A lone tryptophan sits in the middle of this binding site on serine acetyltransferase, surrounded by a largely hydrophobic surface of phenylalanines, aliphatic side chains and histidines. Against it lies a 63-residue minibinder, which makes contact mainly through its first and third helices.

Target sequence: MFRRMKEDIEVVFEQDPAARSHFEVILTYSGLHAIWAHRVAHFLFKRKMFFLARTVSQISRFFTGIEIHPGAKIGRRFFIDHGMGVVIGETCEIGDNVTVFQGVTLGGTGKEKGKRHPTVKDNALIASGAKVLGSITIGENSKVGAGSVVLQDVPPNSTVVGIPGRVVIQDGVKVRNTKDLNHRDLPDPVSDKIRELENEIKSLKEELQKKEGAKDNAHSHI

Starting binder: HSSSSSSRESSERVAEMFLRFLESGEDITDDELDEMLDEAMSSGDGEGRFIALAIVAIAIIER

A model of the two together, with the target as the first chain:
């Protein structure tokens, strides 16, 4: 009857050395509460009871600080550590034994129909504050470093860090050139926008110097 | 009504009932499920009631 809930509790004891008793975990662990509430919301969602499913999810968010869209598909032994500020989008697919820390976003990047949120494969770990965005895949056993912004697929057995995220360990071996795994030009919209802003700032500075020069000329004429 | 105090006590009672089933490994009967539901519904308010109702709802869904 309660086999999956028992499993959820067992994961807490495996992952959190501060966990002391089953009673304490059941009553006080916000990550566990969010997972159980989502199981109810997801059942309602599959029954096409969208308003009620969303309502359950929002009440859960109110109490736990964790927002899981009722449409998200979540596997077994999912563990949310600390949890405050976690956001998991509608078309997310999360495998088994995945760990997610506080402040993690598994979100979309556009108005795409259908699958527009990440897929997180088995045994992956998404560290605190990481943003995984778009219909990308985090490969099995991979780790996303704290605060990273991941916009591209991550291979299995890899560690990704940074903004933008880049693989620094793959199959247990440090990657010398973190860009080699993508094998693509990095037309980075952020870098392009920064360059644009730099050019605009330069242009505005030149206009201000012209105005200051004209003002100084007018003043000195007297 | 001592809603705040009652709420916490009721959620603790549901958690205790839930733990007994986890430890025994036995299936919950309809009467036992009704008892858990009654206890959850008698909660005052707040997070305790929400958690207790979630536990009961999952038990119903997974029967």
């Amino acid at each position: 009857m309660f086999r999956r809930m028992k499993e959820d509790i067992e994961v807490v004891f495996e992952q959190d050395p501060a966990a002391r008793s089953h009673f304490e975990v059941i009553l006080t662990y916000s990550g566990l509460h969010a997972i159980w509430a989502h199981r109810v919301a997801h059942f309602l969602f599959k029954r096409k009871m969208f308003f009620l499913a969303r309502t359950v999810s929002q009440i859960s968010r109110f109490f736990t600080g964790i927002e899981i869209h009722p449409g998200a598909k979540i596997g077994r032994r999912f563990f949310i550590d600390h949890g405050m500020g976690v956001v998991i989008g509608e078309t997310c697919e999360i495998g088994d034994n995945v760990t997610v820390f506080q402040g993690v976003t598994l979100g979309g990047t556009g108005k795409e129909k259908g699958k527009r949120h990440p897929t997180v494969k088995d045994n992956a770990l998404i560290a605190s504050g990481a943003k995984v965005l778009g219909s990308i895949t985090i490969g099995e056993n991979s780790k996303v470093g704290a605060g990273s912004v991941v916009l591209q697929d991550v291979p299995p057995n890899s560690t990704v860090v940074g903004i933008p995220g880049r693989v620094v360990i793959q199959d247990g071996v440090k990657v010398r050139n973190t860009k080699d795994l993508n094998h693509r030009d990095l037309p980075d919209p952020v870098s392009d926008k920064i360059r644009e802003l730099e050019n605009e700032i330069k242009s505005l500075k030149e206009e201000l110097q012209k105005k200051e020069g004209a003002k100084d000329n007018a003043h000195s004429h007297i | 009504h001592s809603s705040s105090s009652s709420s916490r006590e009721s959620s603790e009672r549901v958690a205790e009932m839930f733990l007994r089933f986890l430890e025994s490994g036995e299936d919950i009967t309809d009467d036992e499920l009704d008892e858990m539901l009654d206890e959850a519904m008698s909660s005052g308010d707040g997070e305790g009631r929400f958690i207790a109702l979630a536990i009961v709802a999952i038990a119903i869904i997974e029967r």

Nothing here is measured in a lab: both the structures and the effects of substitutions are computed. Each variant is built on the running best and compared with it.

## Position 47

Binder E47, in helix 3, rests against target F63. Does E47→H improve recognition of the target?

Prediction: Yes, recognition improves. H47 keeps the F63 contact and adds a hydrogen bond to target H33, while binder I51 reaches target L27. A ring probably suits this aromatic neighborhood better than a carboxylate. The variant becomes the running best.

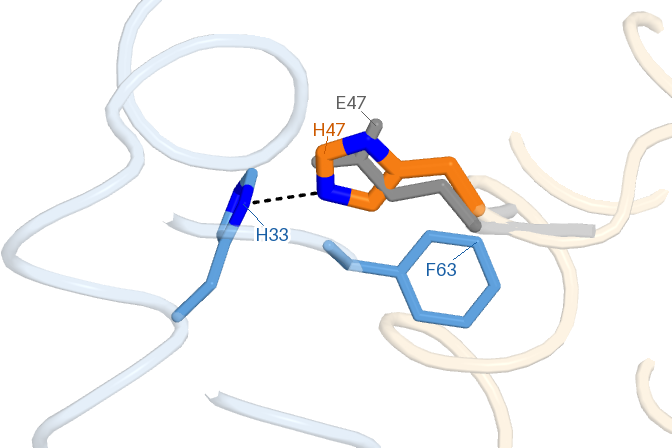
E47→H beside target H33 and F63, with the old side chain in gray, the new one in orange and target residues in blue. Throughout, dashed lines are the polar contacts of just the one model drawn; the text goes by what most predictions agree on, which may be fewer bonds.

## Position 61

Near the end of helix 3, binder I61 touches target V40 and F43. If we make I61→T, do we lose predicted affinity?

Prediction: Yes, affinity falls. T61 has no lasting contact with the target. Threonine keeps the branched shape but is smaller and carries a hydroxyl, likely a poor match for two nonpolar partners.

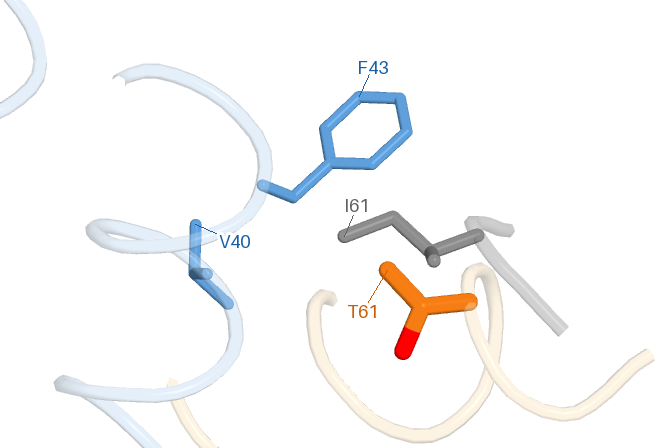
I61→T with target V40 and F43.

## Position 55

Binder I55, midway along helix 3, lies against target M5 and W36. Is I55→L expected to enhance or reduce affinity?

Prediction: It is expected to reduce it sharply. Leucine touches the same residues, but binder F18 loses target W36 and binder I58 loses target R39. The two isomers branch at different carbons, so shape may matter here, though the contacts hardly explain so large a drop.

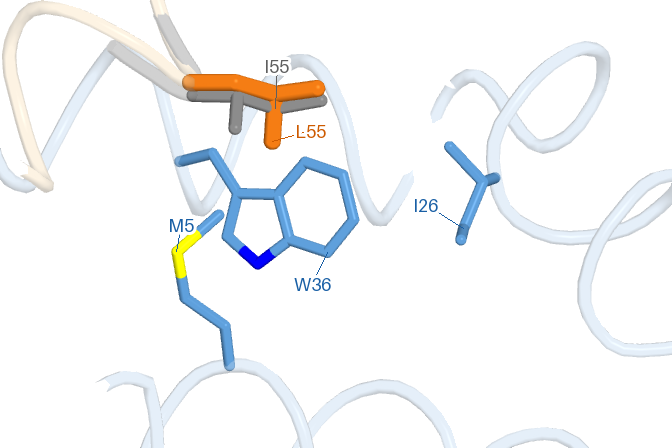
I55→L with target M5, I26 and W36.

## Position 62

Binder E62, in helix 3, only grazes target M1, F2, R4 and R39. True or false: E62→M strengthens predicted binding.

Prediction: False; binding gets weaker. Methionine settles against target F2 and M5, but the binder adopts a different pose. The glutamate's negative charge may help position it near the target's N-terminus and arginines.

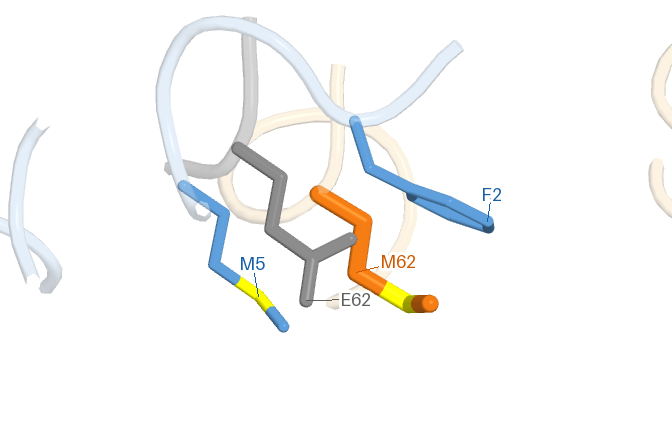
E62→M with target F2 and M5, the old binder laid onto the new pose.

## Positions 18 and 19

In helix 1, binder F18 contacts target F2, M5, I26 and W36, while binder L19 contacts target H22. Do F18→Y and L19→S together improve recognition?

Prediction: No, recognition worsens greatly. Y18 keeps its partners except W36, and S19 merely brushes H22, F23 and I26. Binder F21 and L22 also lose target F2. Both substitutions bring hydroxyls into a greasy patch, a plausible cost that can't be assigned to either alone.

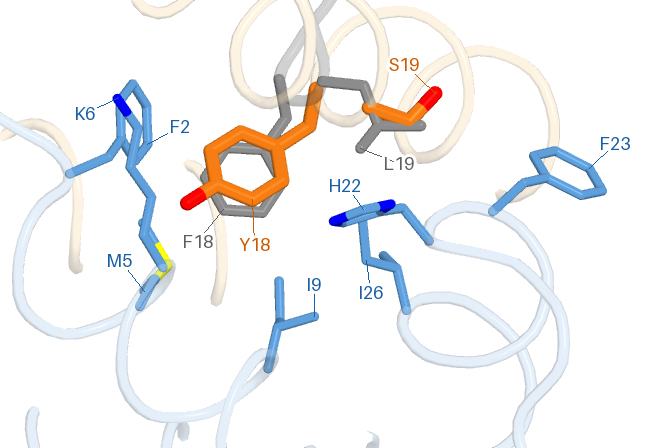
F18→Y and L19→S with target F2, M5, K6, I9, H22, F23 and I26.

## Positions 22 and 55

Binder L22, in helix 1, touches target F2 and K6, and binder I55 touches target M5 and W36. If we make L22→Y and I55→F, do we lose predicted affinity?

Prediction: Yes, affinity falls steeply. Y22 leaves F2, reaches I9 and hydrogen-bonds to H22, while F55 adds I26. As with L55, binder F18 loses W36 and binder I58 loses R39. That echo casts suspicion on position 55 without clearing the tyrosine.

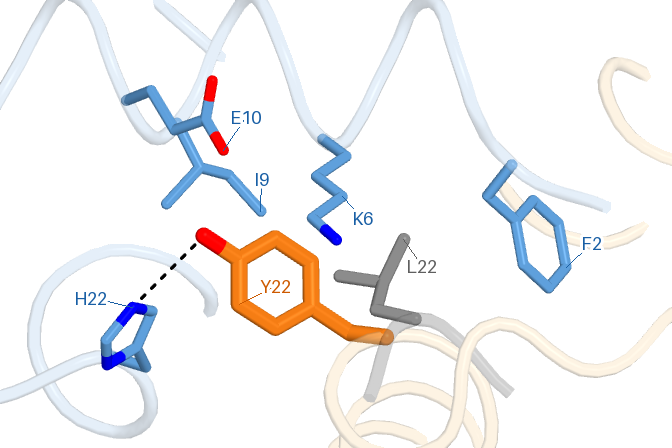
L22→Y with target F2, K6, I9, E10 and H22.

## Positions 50 and 54

In helix 3, binder F50 sits among target A37, I59, S60 and F63, while binder A54 skims target V40. Are F50→I and A54→L together expected to enhance or reduce affinity?

Prediction: They are expected to reduce it. I50 retains only F63. L54 reaches target W36 and A37, but binder I55 loses W36 and binder A57 loses V40. The isoleucine may underfill the ring's space, the leucine may crowd its neighbors, or both.

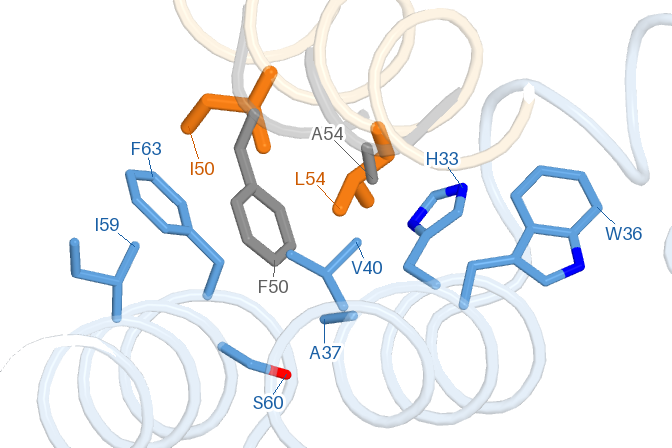
F50→I and A54→L with target H33, W36, A37, V40, I59, S60 and F63.

## Positions 58 and 61

In helix 3, binder I58 contacts target M5, W36 and R39, and binder I61 contacts target V40 and F43. True or false: I58→M with I61→V strengthens predicted binding.

Prediction: True, binding improves. Both positions keep their partners. Elsewhere, binder F50 gains target H33 and T64 and binder I28 gains target F2, while F18, F21 and L22 give up some contact. Flexible methionine and compact valine, which lacks threonine's hydroxyl, may let the helix seat better. Neither earns the credit alone, and both enter the running best.

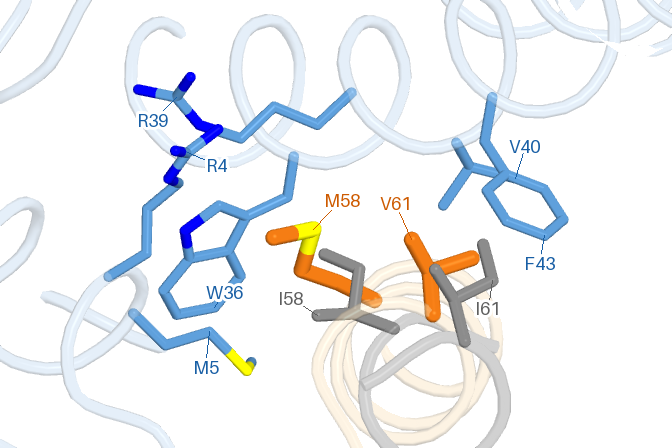
I58→M and I61→V with target R4, M5, W36, R39, V40 and F43.

## Positions 15 and 59

Binder A15, in helix 1, faces target F23 and L27, and binder A59, in helix 3, faces target F2. Do A15→I and A59→L together improve recognition?

Prediction: No; recognition is about the same. I15 adds target I26 and L59 stays on F2, but binder I55 loses I26 and binder F18 trades F2 for W36. The extra bulk seems mostly to redistribute contacts, and both alanines stay.

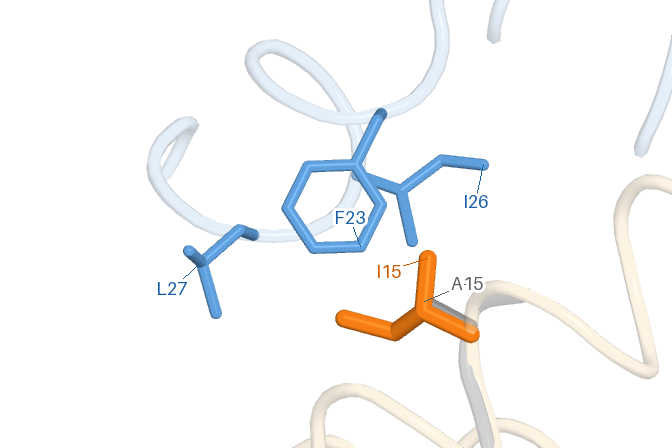
A15→I with target F23, I26 and L27.

## Positions 19 and 57

Binder L19 now lies against target H22, F23 and I26, while binder A57, in helix 3, touches target V40. If we make L19→F and A57→E, do we lose predicted affinity?

Prediction: Yes, and by a lot. F19 loses I26, as does binder F18, and binder E12 and A15 come off target F23. E57 still meets V40. The ring may pry helix 1 away, and a charge beside valine may add to the cost.

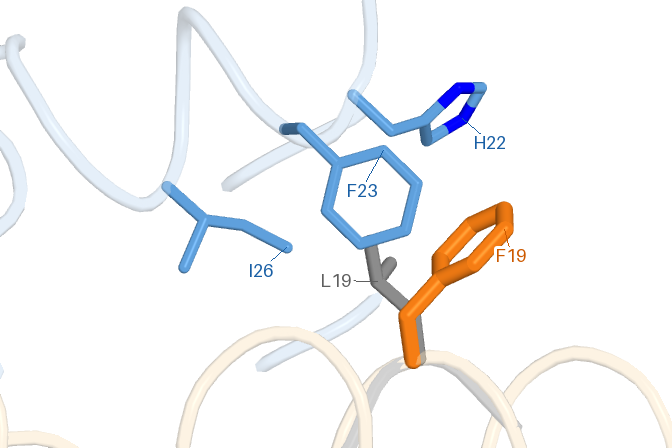
L19→F with target H22, F23 and I26.

## Position 19

Binder L19 keeps its place against target H22, F23 and I26 in the running best. Is L19→I expected to enhance or reduce affinity?

Prediction: It is expected to do neither. Isoleucine touches the same residues, suggesting that a medium aliphatic side chain serves here with either branching pattern. L19 stays.

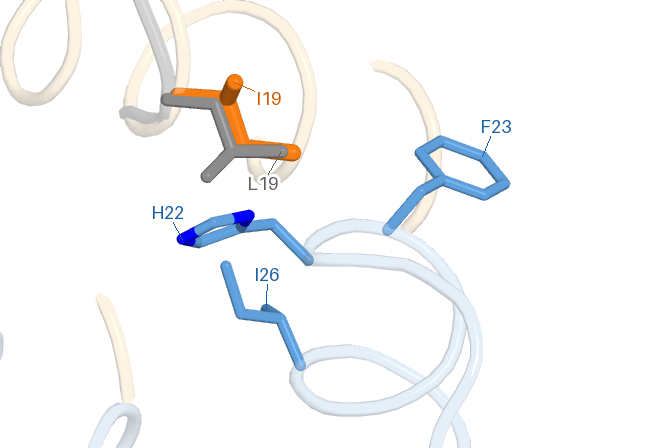
L19→I with target H22, F23 and I26.

## Position 18

Binder F18 currently contacts target F2, M5 and I26. True or false: F18→L strengthens predicted binding.

Prediction: False; binding is essentially unchanged. L18 trades I26 for W36, while binder A15 picks up I26, F21 regains F2 and L22 regains K6. An aromatic ring appears dispensable, perhaps because neighbors compensate. The running best keeps F18.

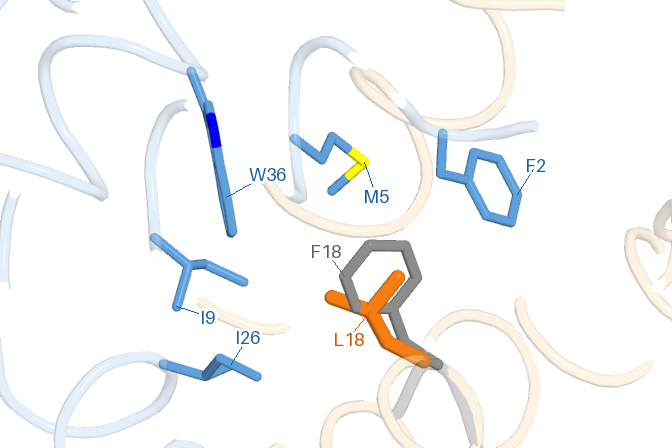
F18→L with target F2, M5, I9, I26 and W36.

## Positions 12 and 15

Binder E12 and A15, in helix 1, both touch target F23 and L27. Do E12→R and A15→I together improve recognition?

Prediction: No, recognition worsens. R12 loses L27 and I15 adds I26. Farther away, binder E62 loses hydrogen bonds it makes in the running best to the backbone of target R3 and R4. Since A15→I was tolerated alongside A59→L, the charge reversal is the likelier cause, though it isn't isolated.

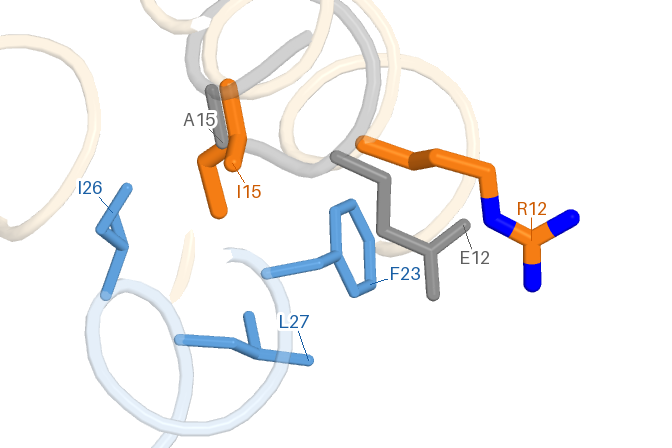
E12→R and A15→I with target F23, I26 and L27.

## Positions 57 and 62

Binder A57 touches target V40. Binder E62 now contacts target F2 and R4 and hydrogen-bonds to the backbone of R3, R4 and M5. If we make A57→S and E62→W, do we lose predicted affinity?

Prediction: Yes, affinity drops sharply. S57 stays on V40, but W62 lies against F2 and M5 without the hydrogen bonds, and the pose changes, as it did with methionine. A carboxylate can accept bonds from backbone NH groups at the start of a helix, which tryptophan cannot. That probably matters, although serine may contribute too.

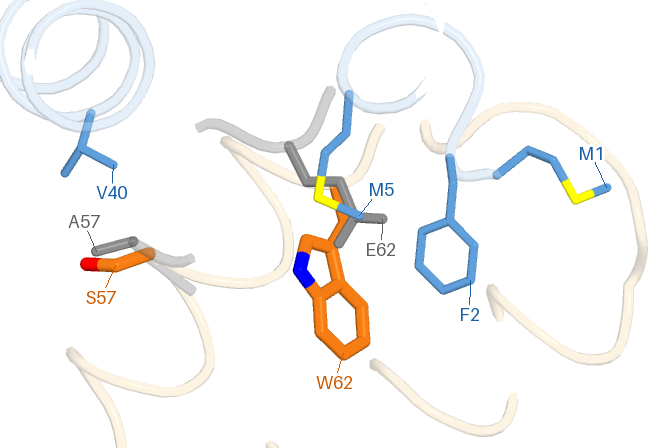
A57→S and E62→W with target M1, F2, M5 and V40, the old binder laid onto the new pose.

## Positions 27 and 50

Binder D27, in a loop, makes only glancing contact with target M1. Binder F50 nestles among target H33, A37, S60, F63 and T64. Are D27→F and F50→L together expected to enhance or reduce affinity?

Prediction: They are expected to reduce it greatly. The binder finds no reliable placement, so new contacts can't be read. Position 50 has more to lose, but this pair can't separate the effects.

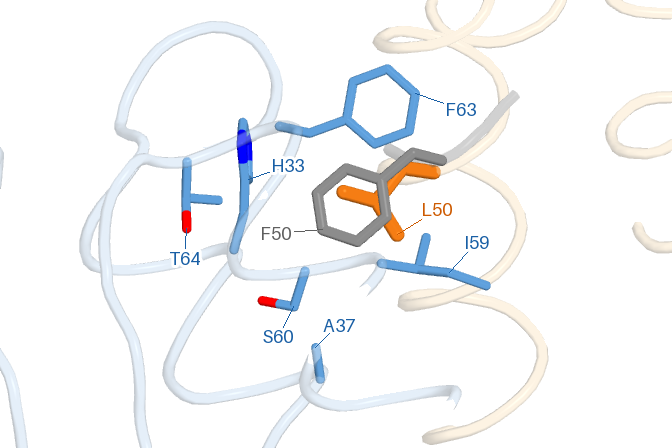
F50→L with target H33, A37, I59, S60, F63 and T64.

## Position 50

Now binder F50 changes alone, in its pocket of target H33, A37, S60, F63 and T64. True or false: F50→L strengthens predicted binding.

Prediction: False; binding gets much weaker. Again the placement is uncertain, so this substitution is damaging even without D27→F. Leucine is hydrophobic, but probably lacks the reach and flat face needed to span the pocket.

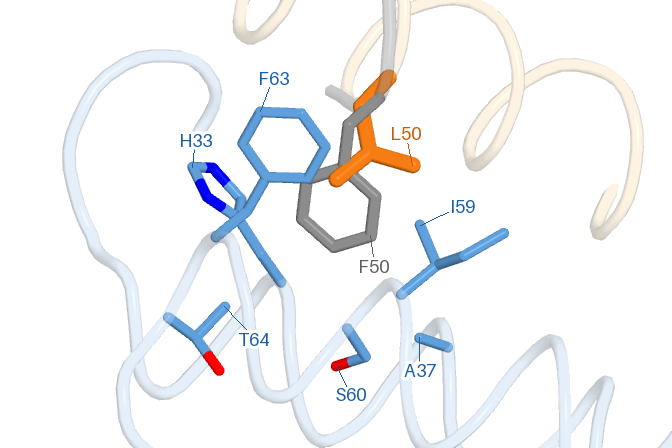
F50→L on its own, with target H33, A37, I59, S60, F63 and T64.

## Position 18 again

Binder F18 rests on target F2, M5 and I26. Does F18→I improve recognition?

Prediction: No, recognition worsens. I18 loses I26 without gaining W36 as leucine did, and binder V61 comes off target V40 and F43. Branching next to the backbone may limit its reach and tilt the binder.

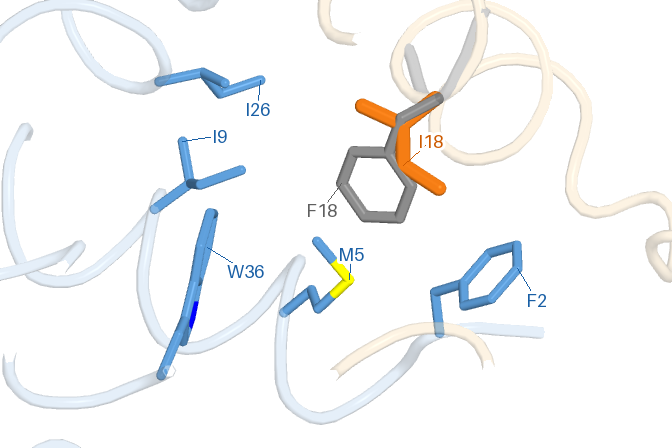
F18→I with target F2, M5, I9, I26 and W36.

## Positions 50 and 58

Binder F50 occupies the pocket between target H33 and F63, and binder M58 contacts target M5, W36 and R39. If we make F50→L and M58→L, do we lose predicted affinity?

Prediction: Yes, affinity falls a long way. L50 keeps only F63, just as I50 did. L58 retains its partners and adds target V40, which binder V61 loses. F50→L alone is already costly, so this says little about leucine at 58.

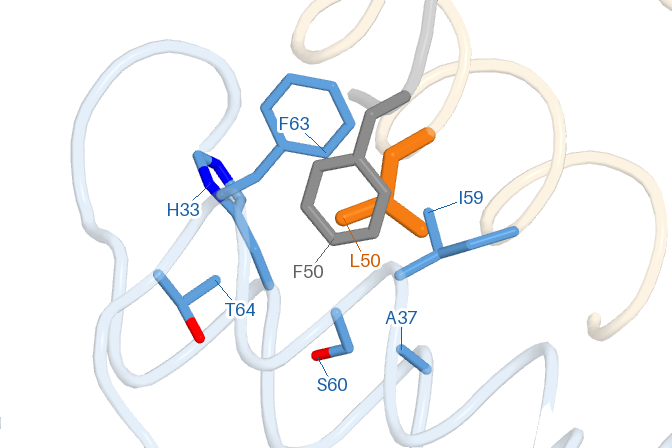
F50→L, from the variant with M58→L, beside target H33, A37, I59, S60, F63 and T64.

## What the target wants

The best design overall carries E47→H, I58→M and I61→V. It is predicted to bind far better than the start, with a confidently modelled interface.

Final binder: HSSSSSSRESSERVAEMFLRFLESGEDITDDELDEMLDEAMSSGDGHGRFIALAIVAMAIVER

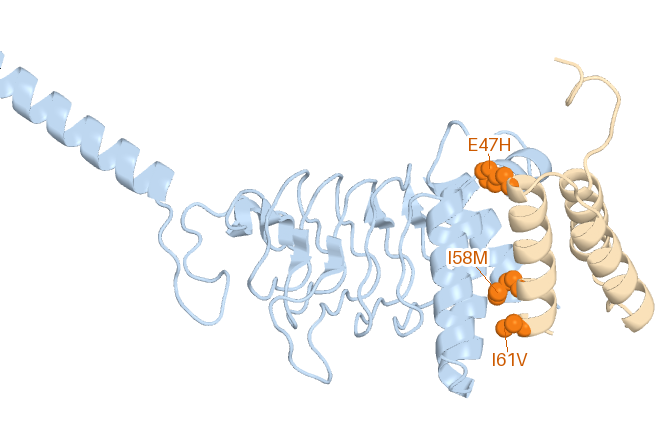
The whole final complex, with the target in pale blue, the binder in pale orange and side chains that differ from the start as orange spheres.

The predictions favor a closely fitted hydrophobic face on binder helix 3. It needs phenylalanine at 50, among target H33, A37, S60, F63 and T64, and isoleucine at 55, against target I26 and W36. Methionine at 58 and valine at 61 work as a pair along target M5, W36, R39, V40 and F43. At the ends, histidine beats glutamate at 47, beside target F63, and glutamate is favored at 62, where it hydrogen-bonds to the target's N-terminal backbone.

Binder helix 1 allows more choice: phenylalanine or leucine at 18, against target F2 and M5, and leucine or isoleucine at 19, against target H22, F23 and I26.

The predictions argue against leucine at 50 or 55, isoleucine at 18, threonine at 61 and a hydrophobic replacement at 62. With less certainty, because the substitutions come in pairs, they also discourage hydroxyls at 18 and 19, new rings at 19, 22 and 55, arginine at 12 and polar residues at 57. On this surface, modelled binding seems to reward the right shape more than added bulk.